The target is a steroid delta-isomerase from Actinomycetota.

Target sequence: MVASNEDIRTTVQRYLDLVAGGTAAEIVALYAPDAKLEDPVGSDVLVGHDAIRAFYESFEALKKKTNLVTLRTCAGHAAFHFEIVTEAGDMKYRMAPLEVMTFGDDGLITSMRAFWSDQDLVVEA

Starting nanobody, numbered sequentially along the chain: EVQLVESGGGLVQAGGSLRLSCVASGIDVASYDVAWYRQPPGNERDWVATILPRFTVRADSVKGRFTVSRDNAKNTLYLQMNSLEPEDTATYYCWDLGNKIWGQGTLVTVSS

Co-folded model of the target and the binder:
Amino acid sequence: MVASNEDIRTTVQRYLDLVAGGTAAEIVALYAPDAKLEDPVGSDVLVGHDAIRAFYESFEALKKKTNLVTLRTCAGHAAFHFEIVTEAGDMKYRMAPLEVMTFGDDGLITSMRAFWSDQDLVVEA
Amino acid sequence: EVQLVESGGGLVQAGGSLRLSCVASGIDVASYDVAWYRQPPGNERDWVATILPRFTVRADSVKGRFTVSRDNAKNTLYLQMNSLEPEDTATYYCWDLGNKIWGQGTLVTVSS
């Protein structure tokens, strides 16, 4: 069975909420045990829970806000655009990545690829 | 306790290159935000670059000449400075944004 579009939309929103205010353990629980993460595309592909957990742990302590801008779902896939604002020191760092996810029939994320580069970053004082 | 120790400063001629290091202890550099600042003689500290876990960003004045990177195995951040100009003369500091801790600084002097 294929994860429904409604279930995928719920998972994407939960993912963004967890990125903003959750723990790496909570985020990695959304991923399949053998999932792949490439963020950004062109970097090393991370495979499995240990690598993915370490990735999210690396920025877990940062104060962050997320806002979903656009989401499309079909056939066990999601493509979405969101804003993330990271507060660090006296500055805010705004990024608006595009992401594509695939989902297994159990509703877990099987892959995530994020599209952004340093040129997309906006720094606000 | 979090400590940041800068090194690699020195005297260099205009057009030259220098690589600064910031060695962290008490913090996993892959897990925390660190920025480079510089303080020109007689002036306030200016932001140079920030390395966050997911991205790096540099001030416009150093874009194309300075590169930031990290070596997680050595818990070290680097500032590679190329095409140095006399205006780059300053004491360079690394700054841990989360714990609000400065390093001791390393002096860079660029002669004409």

All structures and binding effects here were computed, not measured, and may be mistaken.

## Mutant 1

Pro53 to Gly in the nanobody's CDR2 was paired with Lys100 to Glu in CDR3. The proline had rested against target Ser58, Phe59 and Leu62, while the lysine had no lasting contact.

The mutant scored above the starting design, and both substitutions were kept. Gly53 only grazed target Ser58, and Glu100 brushed Gly89. Binder Arg54 traded its salt bridge with target Asp39 for a hydrogen bond to Ser43. Glycine may have let the loop resettle, though the pairing left the cause open.

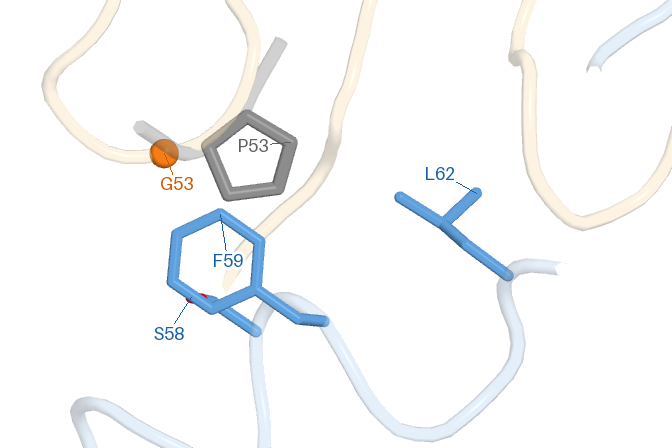
Pro53 to Gly near target Ser58, Phe59 and Leu62, with the old side chain gray, the new one orange and target residues blue. Here and below, any dashes link polar atoms that lie close in one sampled model; the text goes by what most predictions agree on, which may be fewer bonds.

## Mutant 2

Binder Trp95, lying against target Ala88 and Gly89, became Tyr.

The score was essentially unchanged, and Trp stayed. Tyrosine retained only the Gly89 contact, so a smaller aromatic ring seemed sufficient against this loop.

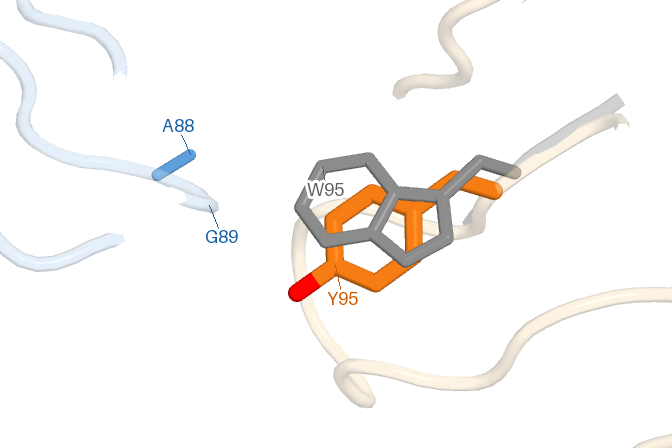
Trp95 to Tyr beside target Ala88 and Gly89.

## Mutant 3

The substitutions were Asp33 to Asn in CDR1 and Gly98 to Ser in CDR3. The aspartate had packed against target Leu62, which the glycine just reached.

The calculation favored the pair, and it became the best design so far. Asn33 hydrogen-bonded to the backbone of target Ser58, while Ser98 lightly touched Ser58, Ala61 and Leu62. A neutral hydrogen-bond donor plausibly suited this spot better than a charge beside leucine, but serine may also have contributed.

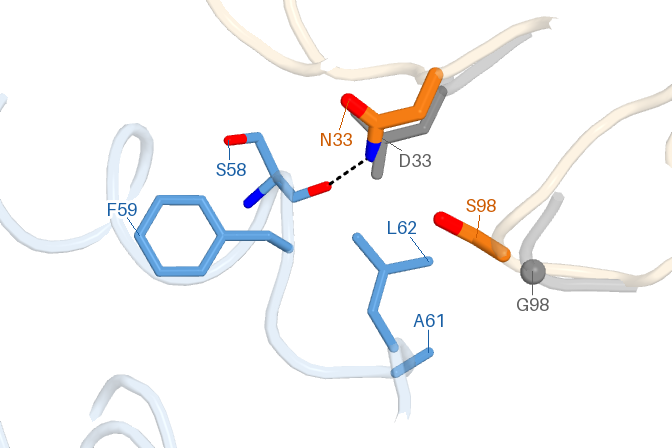
Asp33 to Asn and Gly98 to Ser near target Ser58, Phe59, Ala61 and Leu62.

## Mutant 4

Val57 to Met altered a CDR2 residue that sat against target Leu121 and Val123.

This mutant was expected to be a weaker binder and was dropped. Methionine reached only Leu121, the nanobody shifted, and binder Trp47 and Leu52 lost their contacts with target Met91 and Tyr93, respectively. The longer side chain probably lacked room.

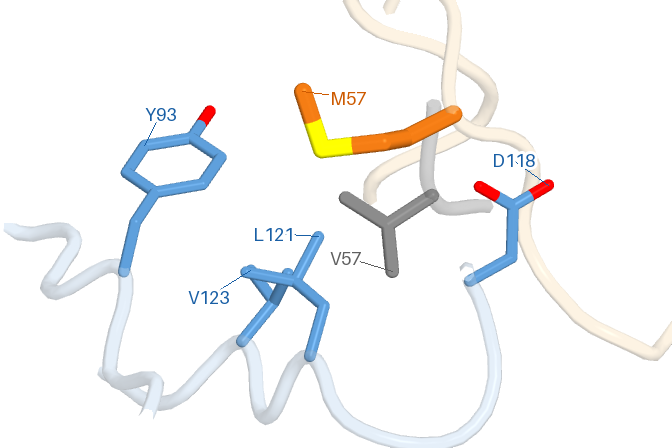
Val57 to Met among target Tyr93, Asp118, Leu121 and Val123.

## Mutant 5

Thr56 to Leu came with Leu97 to Ile. The threonine had hydrogen-bonded to target Asp118 through both backbone and side chain, and the leucine had packed against target Ala88 and Tyr93.

The mutant scored below the best design so far and was set aside. Leu56 made no stable contact, and Ile97 kept only Ala88. Losing either the hold on Asp118 or the packing against Tyr93 could have been responsible.

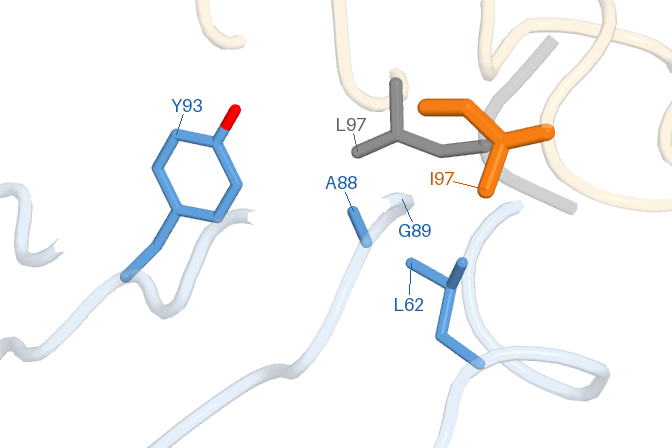
Leu97 to Ile near target Leu62, Ala88, Gly89 and Tyr93.

## Mutant 6

Binder Val57, still against target Leu121 and Val123, was changed to Leu.

The calculation disfavored it, so Val remained. Leucine lost Val123, and binder Arg54 came away from target Pro40 and Trp116. As with methionine, extra bulk appeared to disturb the rest of CDR2.

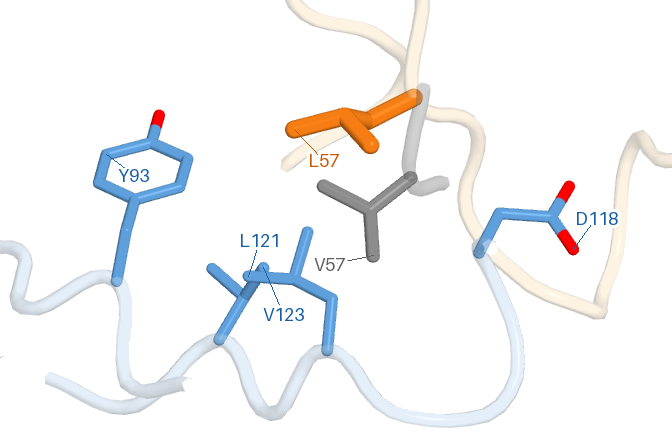
Val57 to Leu among target Tyr93, Asp118, Leu121 and Val123.

## Mutant 7

Phe55 to Ala removed a CDR2 ring that had packed against target Met95, Trp116 and Leu121.

The mutant was expected to be a much stronger binder and was carried forward. Alanine touched only Trp116. Contacts alone did not explain the gain, but the ring may have crowded this hydrophobic patch, which a methyl group could meet without strain.

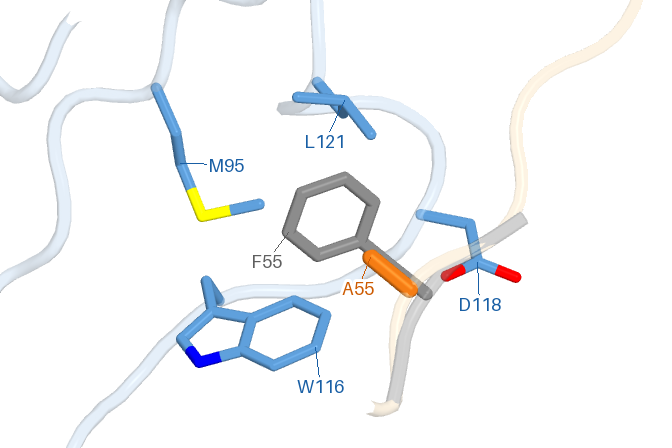
Phe55 to Ala facing target Met95, Trp116, Asp118 and Leu121.

## Mutant 8

Arg54 to Lys was combined with Leu97 to Asp. The arginine had hydrogen-bonded to target Ser43 and the Asp39 backbone, and packed against Pro40, Ser43 and Trp116. The leucine had lain on target Ala88 and Tyr93.

The score fell far below that of the best design so far, and neither was kept. Lysine preserved both hydrogen bonds but lost Pro40. Asp97 bonded to the target Gly89 backbone but left Tyr93, and binder Asn33 lost its bond to Ser58. Placing a carboxylate on a nonpolar surface was probably costly, though losing arginine's broad, flat end may also have mattered.

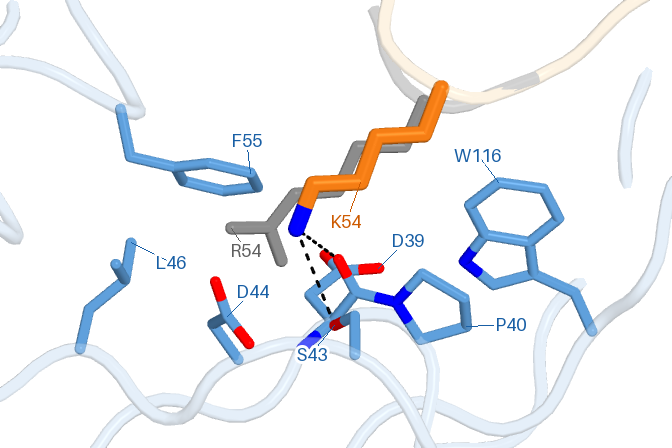
Arg54 to Lys near target Asp39, Pro40, Ser43 and Trp116.

## Mutant 9

Ala55 to Arg and Thr56 to His replaced neighbors that had, respectively, touched target Trp116 and hydrogen-bonded to Asp118.

Weaker binding was predicted, and the pair was discarded. Histidine maintained both Asp118 bonds, while arginine spread over target Met95, Trp116 and Leu121, as phenylalanine had. Renewed bulk at position 55, now charged, was the likelier cause.

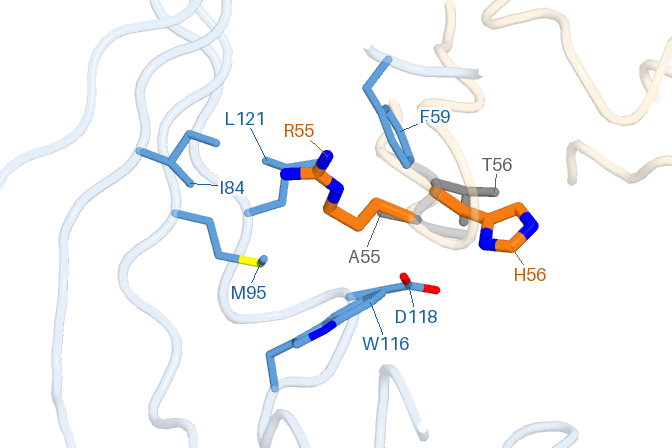
Ala55 to Arg and Thr56 to His near target Met95, Trp116, Asp118 and Leu121.

## Mutant 10

Asn33 to Asp accompanied Leu97 to Tyr. The asparagine had bonded to the target Ser58 backbone, and the leucine had contacted Ala88 and Tyr93.

The calculation strongly disfavored this mutant, and it was dropped. Asp33 lost the bond and lay against target Leu62. Tyr97 added a Gly89 contact and a hydrogen bond to Tyr93, but binder Trp95 lost Ala88 and Gly89. Aspartate's inability to donate a hydrogen bond, crowding by tyrosine, or both could explain the result.

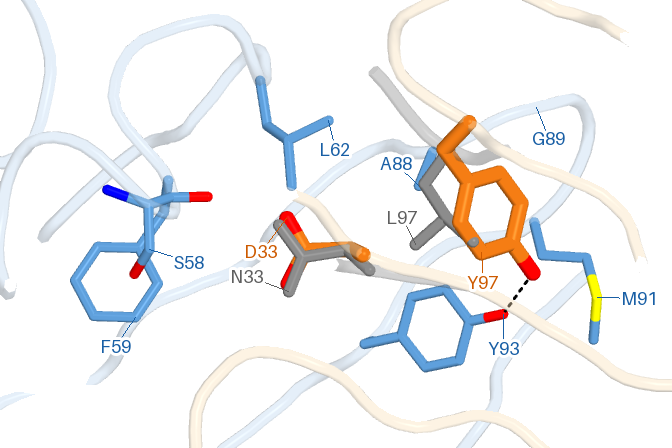
Leu97 to Tyr and Asn33 to Asp near target Ser58, Leu62, Ala88, Gly89 and Tyr93.

## Mutant 11

Both substitutions lay in CDR1: Asn33 to His, at the bond to target Ser58, and Ala35 to Val, at a faint contact with target Tyr93.

The pair scored below the best design so far and was not retained. Histidine kept the bond and added packing against Ser58, Phe59 and Leu62, while valine still only skimmed Tyr93. Binder Trp95 lost target Ala88, so either larger residue may have nudged CDR3.

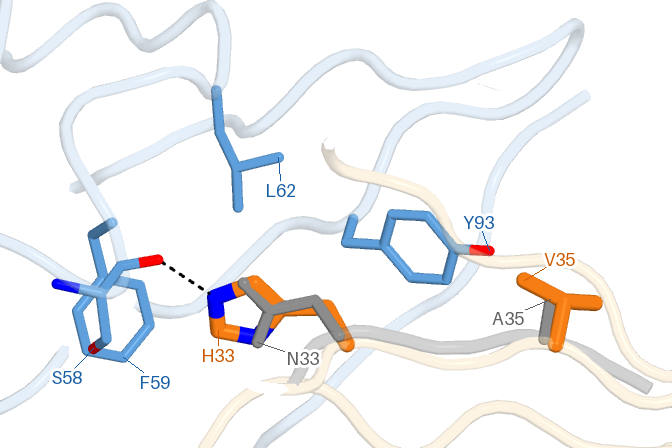
Asn33 to His and Ala35 to Val near target Ser58, Phe59, Leu62 and Tyr93.

## Mutant 12

Thr50 to Val and Val57 to Ile were made in CDR2. The threonine had packed against and hydrogen-bonded to target Tyr93, and the valine had touched Tyr93, Leu121 and Val123.

A much weaker binder was expected, and both were rejected. Val50 still packed against Tyr93 but had no hydroxyl to bond with it. Ile57 lost Tyr93, and binder Thr56 lost its side-chain bond to Asp118. The missing hydroxyl and the added bulk were both plausible causes.

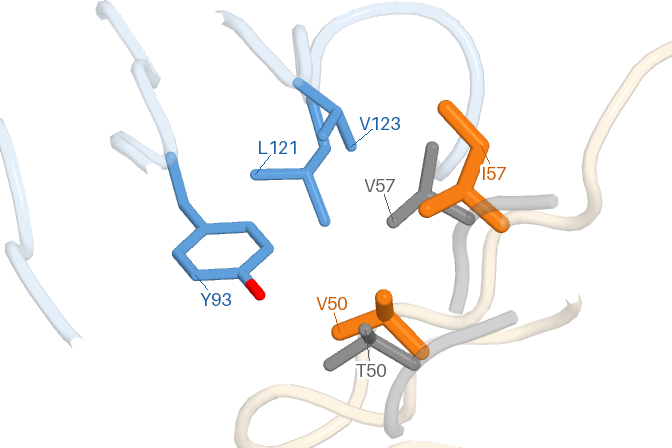
Val57 to Ile and Thr50 to Val beside target Tyr93, Leu121 and Val123.

## Mutant 13

Tyr32 to Asp changed a CDR1 residue with no persistent target contact.

The mutant scored level with the best design so far, which stood. Aspartate only brushed target Ser58, and binder Arg54 gained a bond to the Asp44 backbone without evident benefit. Position 32 was probably too peripheral to matter much.

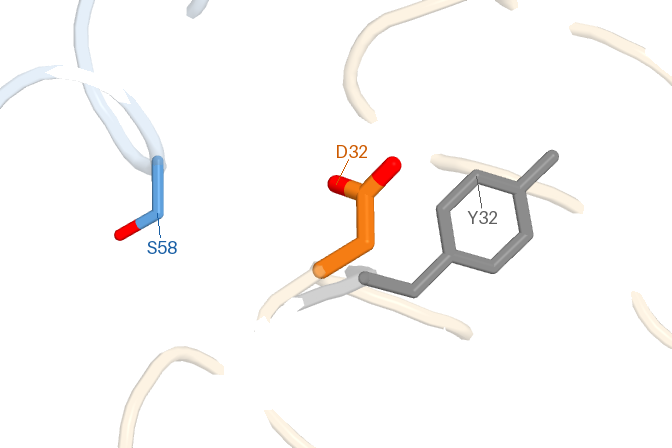
Tyr32 to Asp near target Ser58.

## Mutant 14

Val57 to Ala was paired with Asn99 to Arg in CDR3. The valine had contacted target Tyr93, Leu121 and Val123, and the asparagine had no regular partner.

This mutant scored above the best design so far and replaced it. Ala57 kept only Leu121, and Arg99 also found no partner. Binder Leu52 now packed against target Phe59, and Ser98 against Ala61 and Leu62. A smaller residue at 57 may have allowed closer seating, consistent with the larger ones tried, although arginine's charge could have helped.

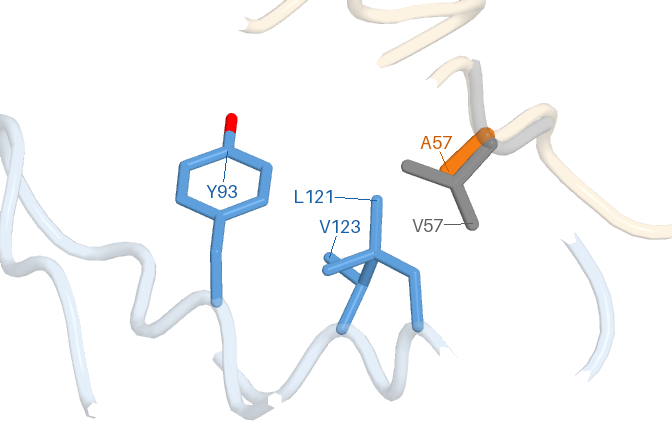
Val57 to Ala beside target Tyr93, Leu121 and Val123.

## Mutant 15

Ser31 to Gly came with Thr56 to Ile. The serine had grazed target Ser58, and the threonine had made two hydrogen bonds to Asp118.

The calculation showed no real preference, and neither was adopted. Gly31 still grazed Ser58, and Ile56 kept the backbone bond to Asp118. That bond, absent with Leu56, may have mattered more than the hydroxyl's.

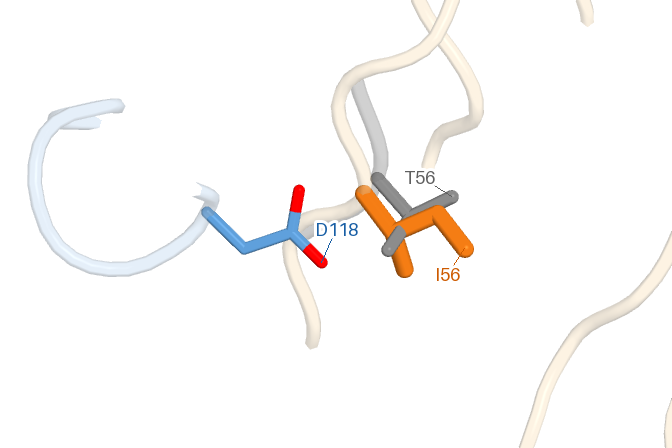
Thr56 to Ile next to target Asp118.

## Mutant 16

Binder Leu52, packed against target Phe59 and Tyr93, became Met.

Predicted binding was about the same, so Leu stayed. Methionine held Tyr93 and exchanged Phe59 for Leu62 and Thr86. This largely nonpolar surface apparently accepted either hydrophobic side chain.

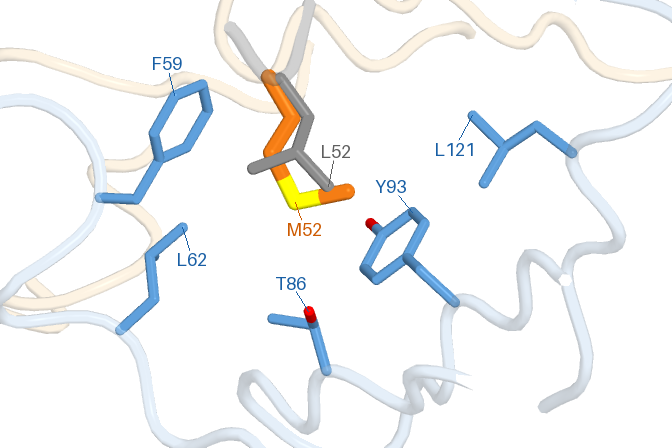
Leu52 to Met among target Phe59, Leu62, Thr86, Tyr93 and Leu121.

## Mutant 17

Ala30 to Asp was combined with Ala55 to Leu. The first alanine had just reached target Ser58, and the second had rested on Trp116.

The mutant was disfavored by the calculation and was not kept. Asp30 stayed marginal, while Leu55 covered target Met95, Trp116 and Leu121, and binder Ser98 lost its packing against Ala61 and Leu62. Bulk at 55 was again the likelier cause.

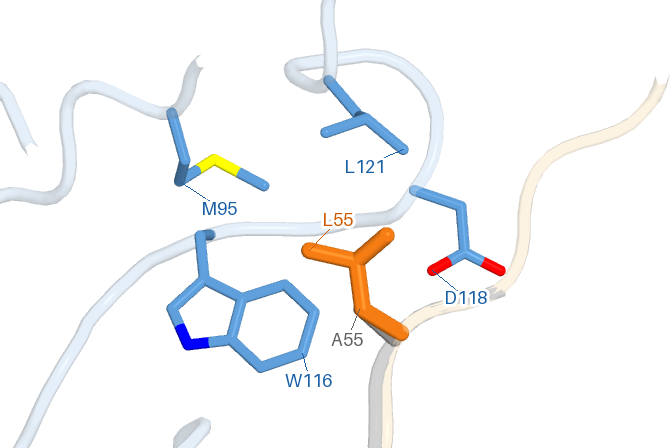
Ala55 to Leu facing target Met95, Trp116, Asp118 and Leu121.

## What the predictions favor

The best design overall was mutant 14, which scored far above the start with a confidently modelled interface. It carried Asn33, Gly53, Ala55, Ala57, Ser98, Arg99 and Glu100.

Final sequence: EVQLVESGGGLVQAGGSLRLSCVASGIDVASYNVAWYRQPPGNERDWVATILGRATARADSVKGRFTVSRDNAKNTLYLQMNSLEPEDTATYYCWDLSREIWGQGTLVTVSS

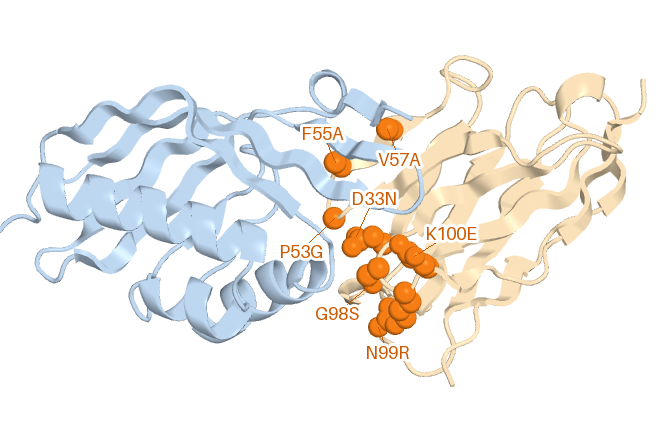
The final complex, with the target pale blue, the binder pale orange and side chains that differ from the start as orange spheres.

The predictions favored small side chains at binder positions 55 and 57, facing target Trp116 and Leu121. Alanine at 55 was the only gain traced to a single substitution.

The favored polar contacts were Arg54 with target Ser43 and the Asp39 backbone, Thr50 with Tyr93, the backbone of position 56 with Asp118, and a compact, neutral Asn33 with the Ser58 backbone. Nonpolar packing came from binder Trp47 on target Met91 and Val123, Leu or Met at 52 on Tyr93, an aromatic residue at 95 on Gly89, and Leu97 on Ala88 and Tyr93.

The clearest thing to avoid was bulk at 55 or 57, even when it added contacts. Mutants that removed the hydroxyl at 50, put an acid at 33, or replaced Arg54 or Leu97 were also disfavored, although each of those substitutions was tried only alongside another.